# Substitutions in a minibinder against a Hoeflea protein

The target is a DUF3253 domain-containing protein from Hoeflea.

Target sequence: MTILDLLSKAGPGKSISPSDAARALAGSDERQWSRLMKPLRQVAIEMARAGEIEIRRKGKTVDPGDFRGVYRLALPGIPPADARP

Starting binder: SSFSDRLFNRVKKAGIGKAVLKVLQKVLDEGDGVSASVKKELKKALDKFLKKVKISKKKKKSIKKDVKDDIDEAENGWDLLHMVDDLLDQLEAQ

Predicted complex (target, then binder):
């Protein structure tokens, strides 16, 4: 199971949080999934630089080399369908 | 120990204040959800704490805006807990 698998299951125009991705990858045990948060961020940066995903804040794509704070992962080039819940 | 246990101990050692600890406990109690009420409480508690931090007014204003934006962006309690952990990292680097 990969980040792309999770985004595909969420569907076009959807985004996921990194904690949701970490829990999907490692299970519900906080000790296990929370350790994924830093490596997952680095993988997401690499994937976004390669054009495989987008990193978004407040529904807008951000520079994967220069961002901070709470972020979301999305498939590239697809406007957020539900960025405003 | 869990991430949440380590974060709570970190918050206690930082002297952030009991108000922040109480709100973080409510965040844990809500589990995967996060209510607007808890978000408002966390904003107030962190704003009060940041008034006491010894950093430049420019950096403090920027950090307060970032904290508000991060709380607004959070979709679950774990986002809020990681935001607080990141905030402490950010302040320690000053």
């Amino acid at each position: 199971m990969t980040i792309l698998d999770l985004l595909s299951k969420a569907g076009p125009g959807k985004s996921i949080s990194p904690s949701d991705a970490a829990r999907a990858l490692a299970g519900s045990d906080e000790r296990q999934w929370s350790r994924l948060m830093k490596p997952l961020r680095q993988v997401a940066i690499e994937m976004a630089r390669a054009g495989e995903i987008e990193i978004r804040r407040k529904g807008k794509t951000v520079d994967p080399g220069d961002f901070r704070g709470v972020y979301r992962l999305a498939l590239p080039g697809i406007p957020p369908a539900d960025a405003r819940p | 120990s869990s991430f949440s246990d380590r974060l709570f101990n970190r918050v206690k050692k930082a002297g952030i204040g009991k108000a922040v600890l109480k709100v973080l406990q409510k965040v844990l109690d809500e589990g995967d959800g996060v209510s607007a009420s808890v978000k408002k409480e966390l904003k107030k508690a962190l704003d009060k704490f940041l008034k006491k931090v010894k950093i430049s007014k420019k950096k403090k204003k920027s950090i307060k805006k970032d904290v508000k934006d991060d709380i607004d962006e959070a979709e679950n309690g774990w986002d809020l807990l990681h935001m607080v952990d990141d905030l402490l990292d950010q302040l320690e680097a000053q």

All structures and binding effects here are computed predictions, not laboratory measurements.

## Candidate 1

Q: Do binder substitutions S2→T and D79→E reduce predicted affinity?

A: No, it stays about level. Both are conservative changes, in a loop and helix 5 respectively. Neither design is placed reliably on the target, so contacts cannot be compared. The starting binder remains the reference, the best design so far.

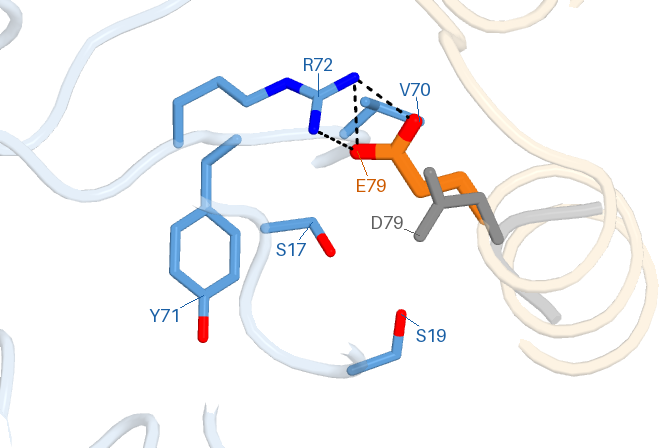
D79→E near target S17, S19 and V70, with the old side chain gray, the new one orange and target residues blue. Dashes in these pictures mark polar contacts in a single prediction; a bond that most other predictions lack is treated as absent in the text.

## Candidate 2

Q: With D70→E and E75→Q, is predicted binding tighter, looser or the same?

A: Looser. An acid in helix 4 lengthens and a loop loses a charge, but the binder's placement remains too uncertain to explain the decline. The reference stands.

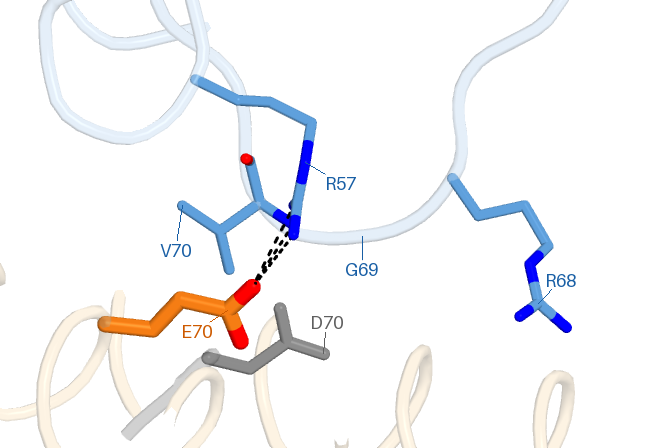
D70→E with target R57, R68, G69 and V70.

## Candidate 3

Q: Do E75→T and H82→F weaken or strengthen predicted binding?

A: They strengthen it greatly, and the binder now docks in a credible position. Loop residue T75 hydrogen-bonds to target R72, while F82 in helix 5 rests against target W33 and M37. A nonpolar ring plausibly suits that hydrophobic patch better than histidine, though this pair cannot separate the contributions. This becomes the reference.

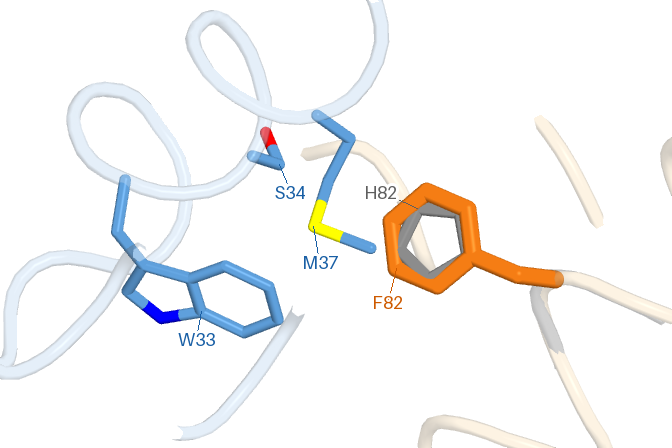
H82→F with target W33, S34 and M37.

## Candidate 4

Q: True or false: A14→S with W78→F strengthens predicted binding?

A: False; it weakens. Position 14 in helix 1 has no lasting target contact either way. In helix 5, W78 lies against target S19, E30 and W33, and the smaller phenylalanine no longer reaches S19. Binder F3 also loses its backbone hydrogen bond to target E30. The larger ring may fill this site better. Neither substitution is kept.

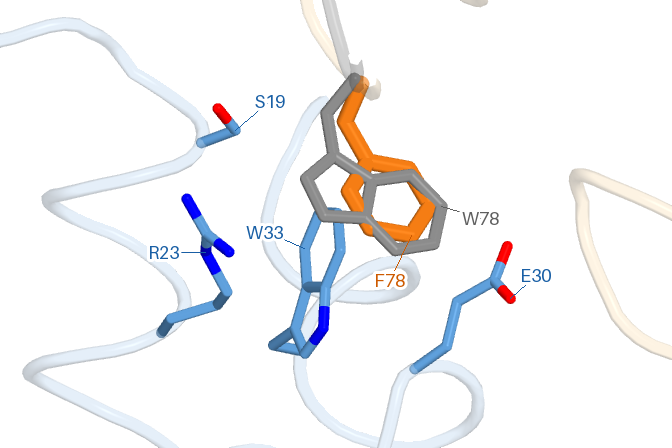
W78→F with target S19, R23, E30 and W33.

## Candidate 5

Q: Do A74→V and F82→M make a predicted stronger binder, a weaker one, or no change?

A: A weaker binder. Loop residue V74 sits more snugly against target V70 than alanine does, but M82 keeps only target M37 and loses W33. Binder D70 also loses its hydrogen bond to the target backbone. A flexible chain may be a poor replacement for a flat ring beside tryptophan. The reference stands.

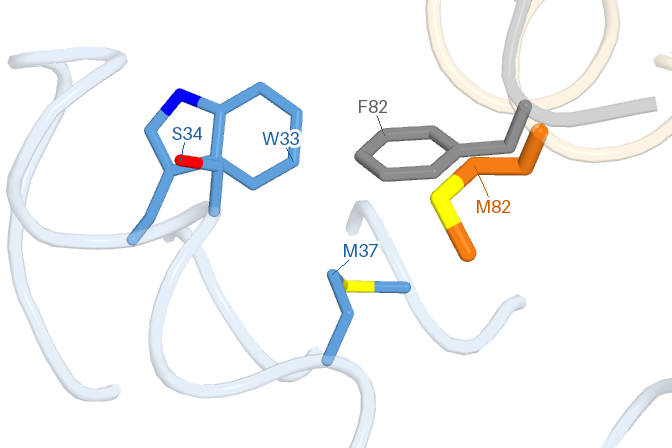
F82→M with target W33, S34 and M37.

## Candidate 6

Q: Does the K65→R, D79→S variant gain or lose predicted affinity?

A: It loses a great deal. Position 65 in helix 4 makes no persistent target contact with either residue, and S79 touches target V70 as D79 does. Elsewhere, binder F3 leaves target S34 and binder W78 leaves target S19. The contacts at the substituted positions do not explain so large a drop. Both substitutions are discarded.

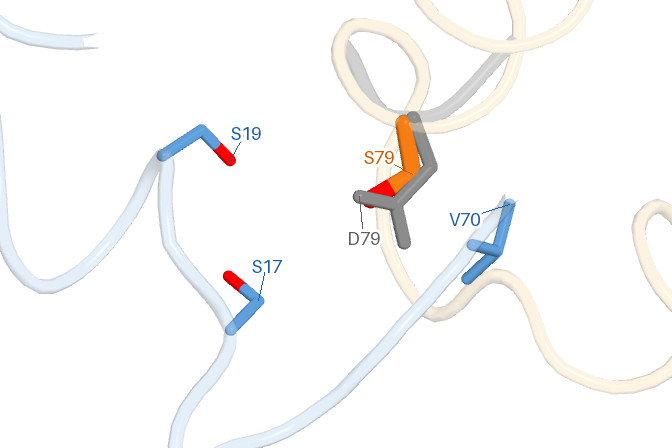
D79→S with target S17, S19 and V70.

## Candidate 7

Q: Do E73→F and N76→K reduce predicted affinity?

A: Yes, they reduce it. E73 in helix 4 contacts target R57, K58 and V70 and hydrogen-bonds to the K58 backbone. Phenylalanine still touches K58 but cannot make that bond. In the following loop, K76 trades hydrogen bonds with target S17 and S19 for a salt bridge to target D20, bringing its positive charge near target R23. The new bridge apparently cannot offset the losses, and the reference stands.

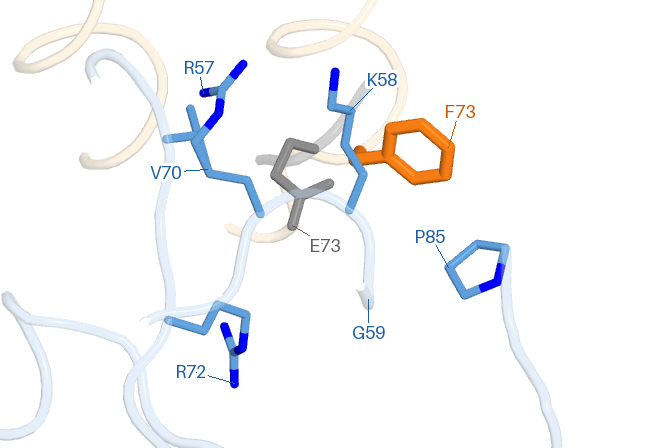
E73→F with target R57, K58, V70 and R72.

## Candidate 8

Q: With S4→N and F82→M, is predicted binding tighter, looser or the same?

A: Much looser. S4 in helix 1 hydrogen-bonds to target E30 through both backbone and side chain, whereas asparagine only grazes it. Binder S2 and F3 lose E30 contacts too, and M82 again misses target W33. Serine's short hydroxyl may help hold the binder's N-terminus against this acid. Neither substitution is kept.

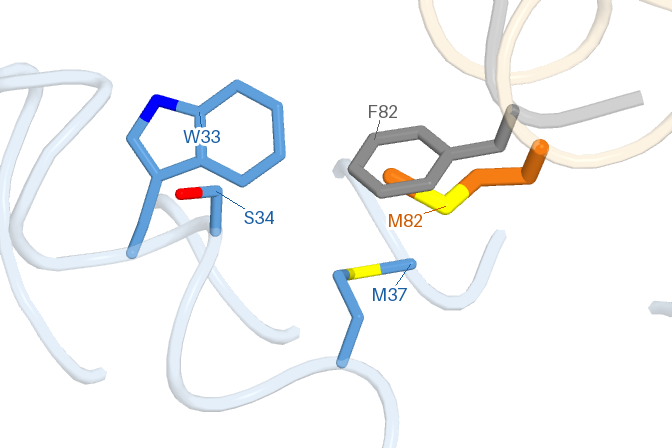
F82→M with target W33, S34 and M37.

## Candidate 9

Q: Do T75→K and W78→F weaken or strengthen predicted binding?

A: They weaken it sharply. K75 still touches target R72, but replaces threonine's hydrogen bond with a probably repulsive pairing of positive charges. F78 again falls short of target S19. The reference stands.

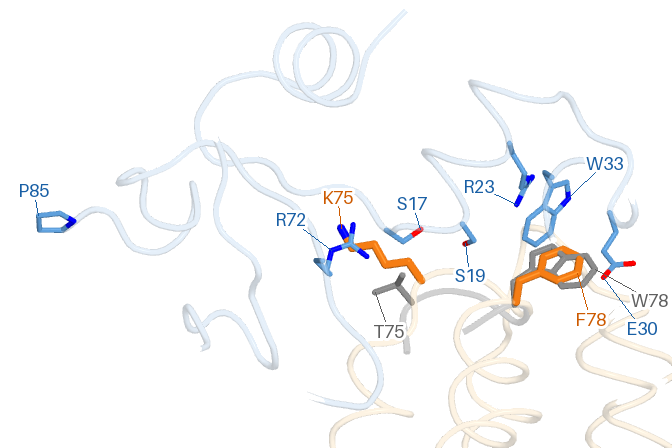
W78→F and T75→K with target S19, E30, W33 and R72.

## Candidate 10

Q: True or false: E73→D with F82→L strengthens predicted binding?

A: False; it weakens. The shorter D73 preserves the hydrogen bond to the target K58 backbone but gives up target R57 and V70. L82 touches target M37 without W33, suggesting that hydrophobicity alone is insufficient there. Binder D70 also loses its salt bridge to target R68. The pair is not kept.

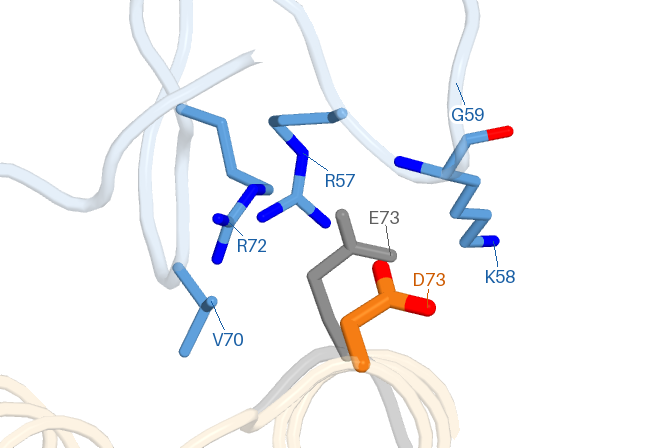
E73→D with target R57, K58 and V70.

## Candidate 11

Q: Do D32→Y and D70→E make a predicted stronger binder, a weaker one, or no change?

A: A far weaker binder. Loop residue D32 forms a salt bridge with target R23, which uncharged tyrosine loses. Binder D70 bridges target R57 and R68 and hydrogen-bonds to the target V70 backbone. Glutamate keeps the R57 bridge and still touches V70, but loses the R68 bridge and the hydrogen bond, so length seems to matter alongside charge. The reference stands.

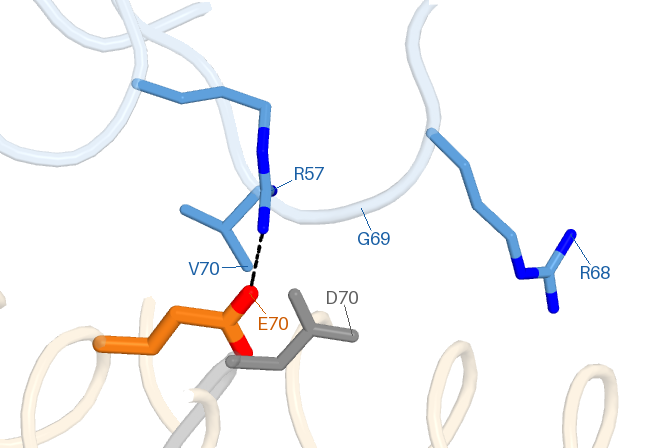
D70→E with target R57, R68, G69 and V70.

## Candidate 12

Q: Does the D86→E, Q90→R variant gain or lose predicted affinity?

A: It gains. Neither original helix 5 residue holds a target contact. The longer E86 just reaches target G69, while R90 brings a positive charge near target R68, normally an unfavorable arrangement. These contacts do not readily explain the gain. This becomes the reference.

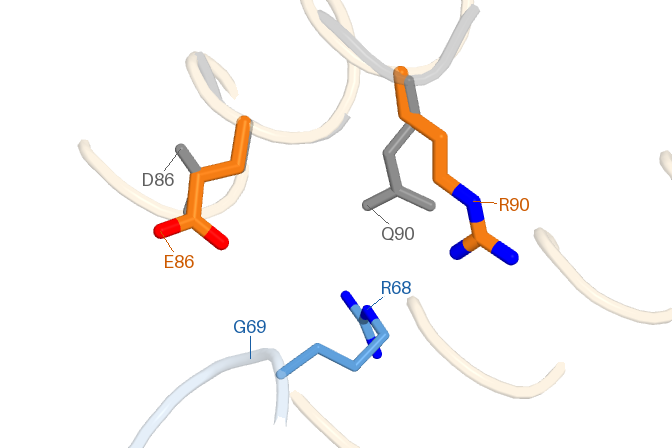
Q90→R and D86→E with target R68 and G69.

## Candidate 13

Q: Do F3→N and F82→Y reduce predicted affinity?

A: Yes, severely. F3 in helix 1 lies against target E30 and hydrogen-bonds to it through the backbone, while N3 merely brushes target E30 and S34. Y82 retains target M37 but loses W33, perhaps because its added hydroxyl fits poorly in this patch. The reference stands.

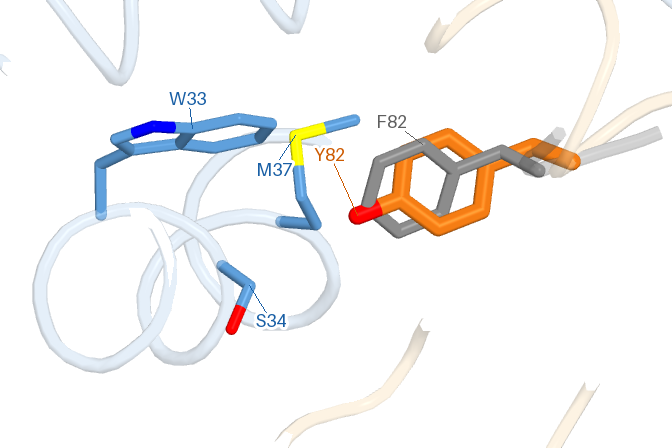
F82→Y with target W33, S34 and M37.

## Candidate 14

Q: With E73→P and R90→Q, is predicted binding tighter, looser or the same?

A: Much looser. P73 loses the hydrogen bond to the target K58 backbone and the contacts with target R57 and V70. Proline may also distort helix 4. Q90 replaces a like-charge encounter with a hydrogen bond to target R68, which looks favorable but does not rescue the pair. Both substitutions are discarded.

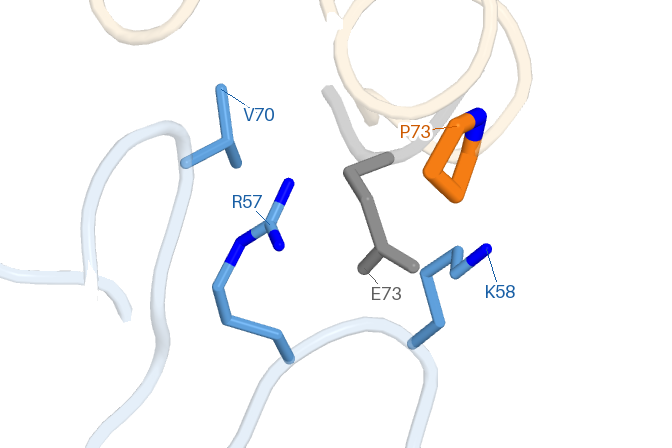
E73→P with target R57, K58 and V70.

## Candidate 15

Q: Do F82→H and E86→D weaken or strengthen predicted binding?

A: They weaken it greatly. Both restore starting residues. H82 still touches target W33 and M37, while D86 loses the faint contact with target G69. Such small contact changes hardly explain the drop, though histidine's polarity may make the same contacts less rewarding. The reference stands.

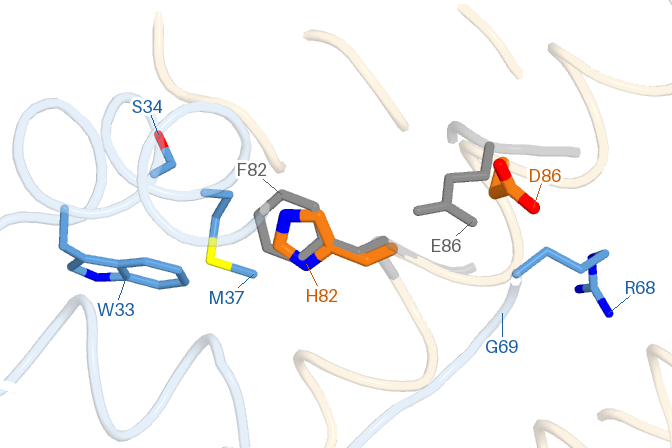
F82→H and E86→D with target W33, M37, R68 and G69.

## Candidate 16

Q: True or false: S2→T with E73→D strengthens predicted binding?

A: True, it improves. T2, with an extra methyl group, keeps target E30 and adds target R31. D73 gives up target R57 and V70 but holds its hydrogen bond to the K58 backbone. Each substitution has appeared in a pair that brought no gain, so neither earns sole credit. This becomes the reference.

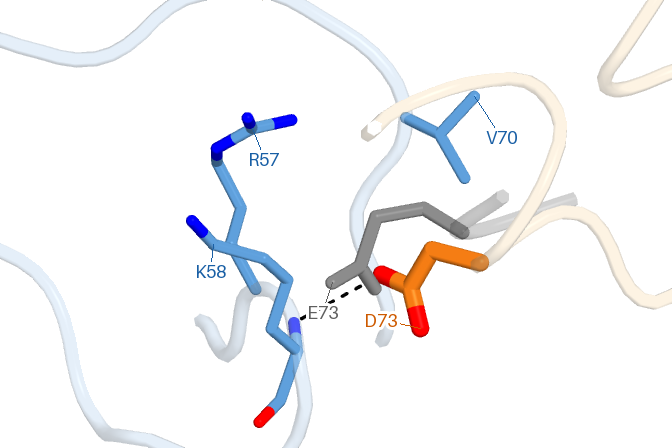
E73→D with target R57, K58 and V70.

## The resulting design

Candidate 16 is the best overall, carrying S2→T, E73→D, E75→T, H82→F, D86→E and Q90→R. It is predicted to bind far better than the starting design, with a confidently modelled interface.

Final binder: STFSDRLFNRVKKAGIGKAVLKVLQKVLDEGDGVSASVKKELKKALDKFLKKVKISKKKKKSIKKDVKDDIDDATNGWDLLFMVDELLDRLEAQ

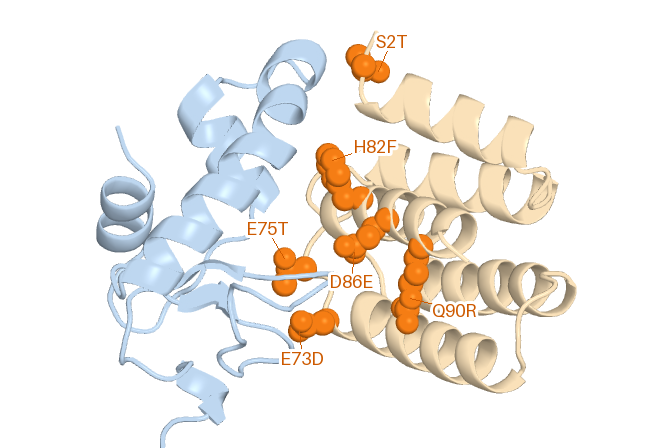
The final complex, with the target pale blue, the binder pale orange and side chains that differ from the start as orange spheres.

## What this target wants

Because substitutions come in pairs, preferences at single positions are inferences. Against the target's helices, the predictions favor binder F82 on W33 and M37, and the broad ring of binder W78 across S19, E30 and W33. Binder T2, F3 and S4 gather at target E30, the latter two with hydrogen bonds.

The target's basic residues favor well-placed acids. Binder D32 pairs with R23, D66 with R68, D69 with K58, and D70 with R57 and R68. An acid at binder position 73 hydrogen-bonds to the target K58 backbone, and binder D79 rests against target V70. Binder E86 ends up hydrogen-bonded to the target G69 backbone, while the role of binder R90 remains unexplained. Small, neutral polar residues suit the binder loop, where T75 bonds to target R72 and N76 to target S17.

The predictions argue against replacing F82, shrinking W78, lengthening D70, removing the acid at 32, 73 or 79, placing lysine at 75 or 76, or putting asparagine at 3 or 4.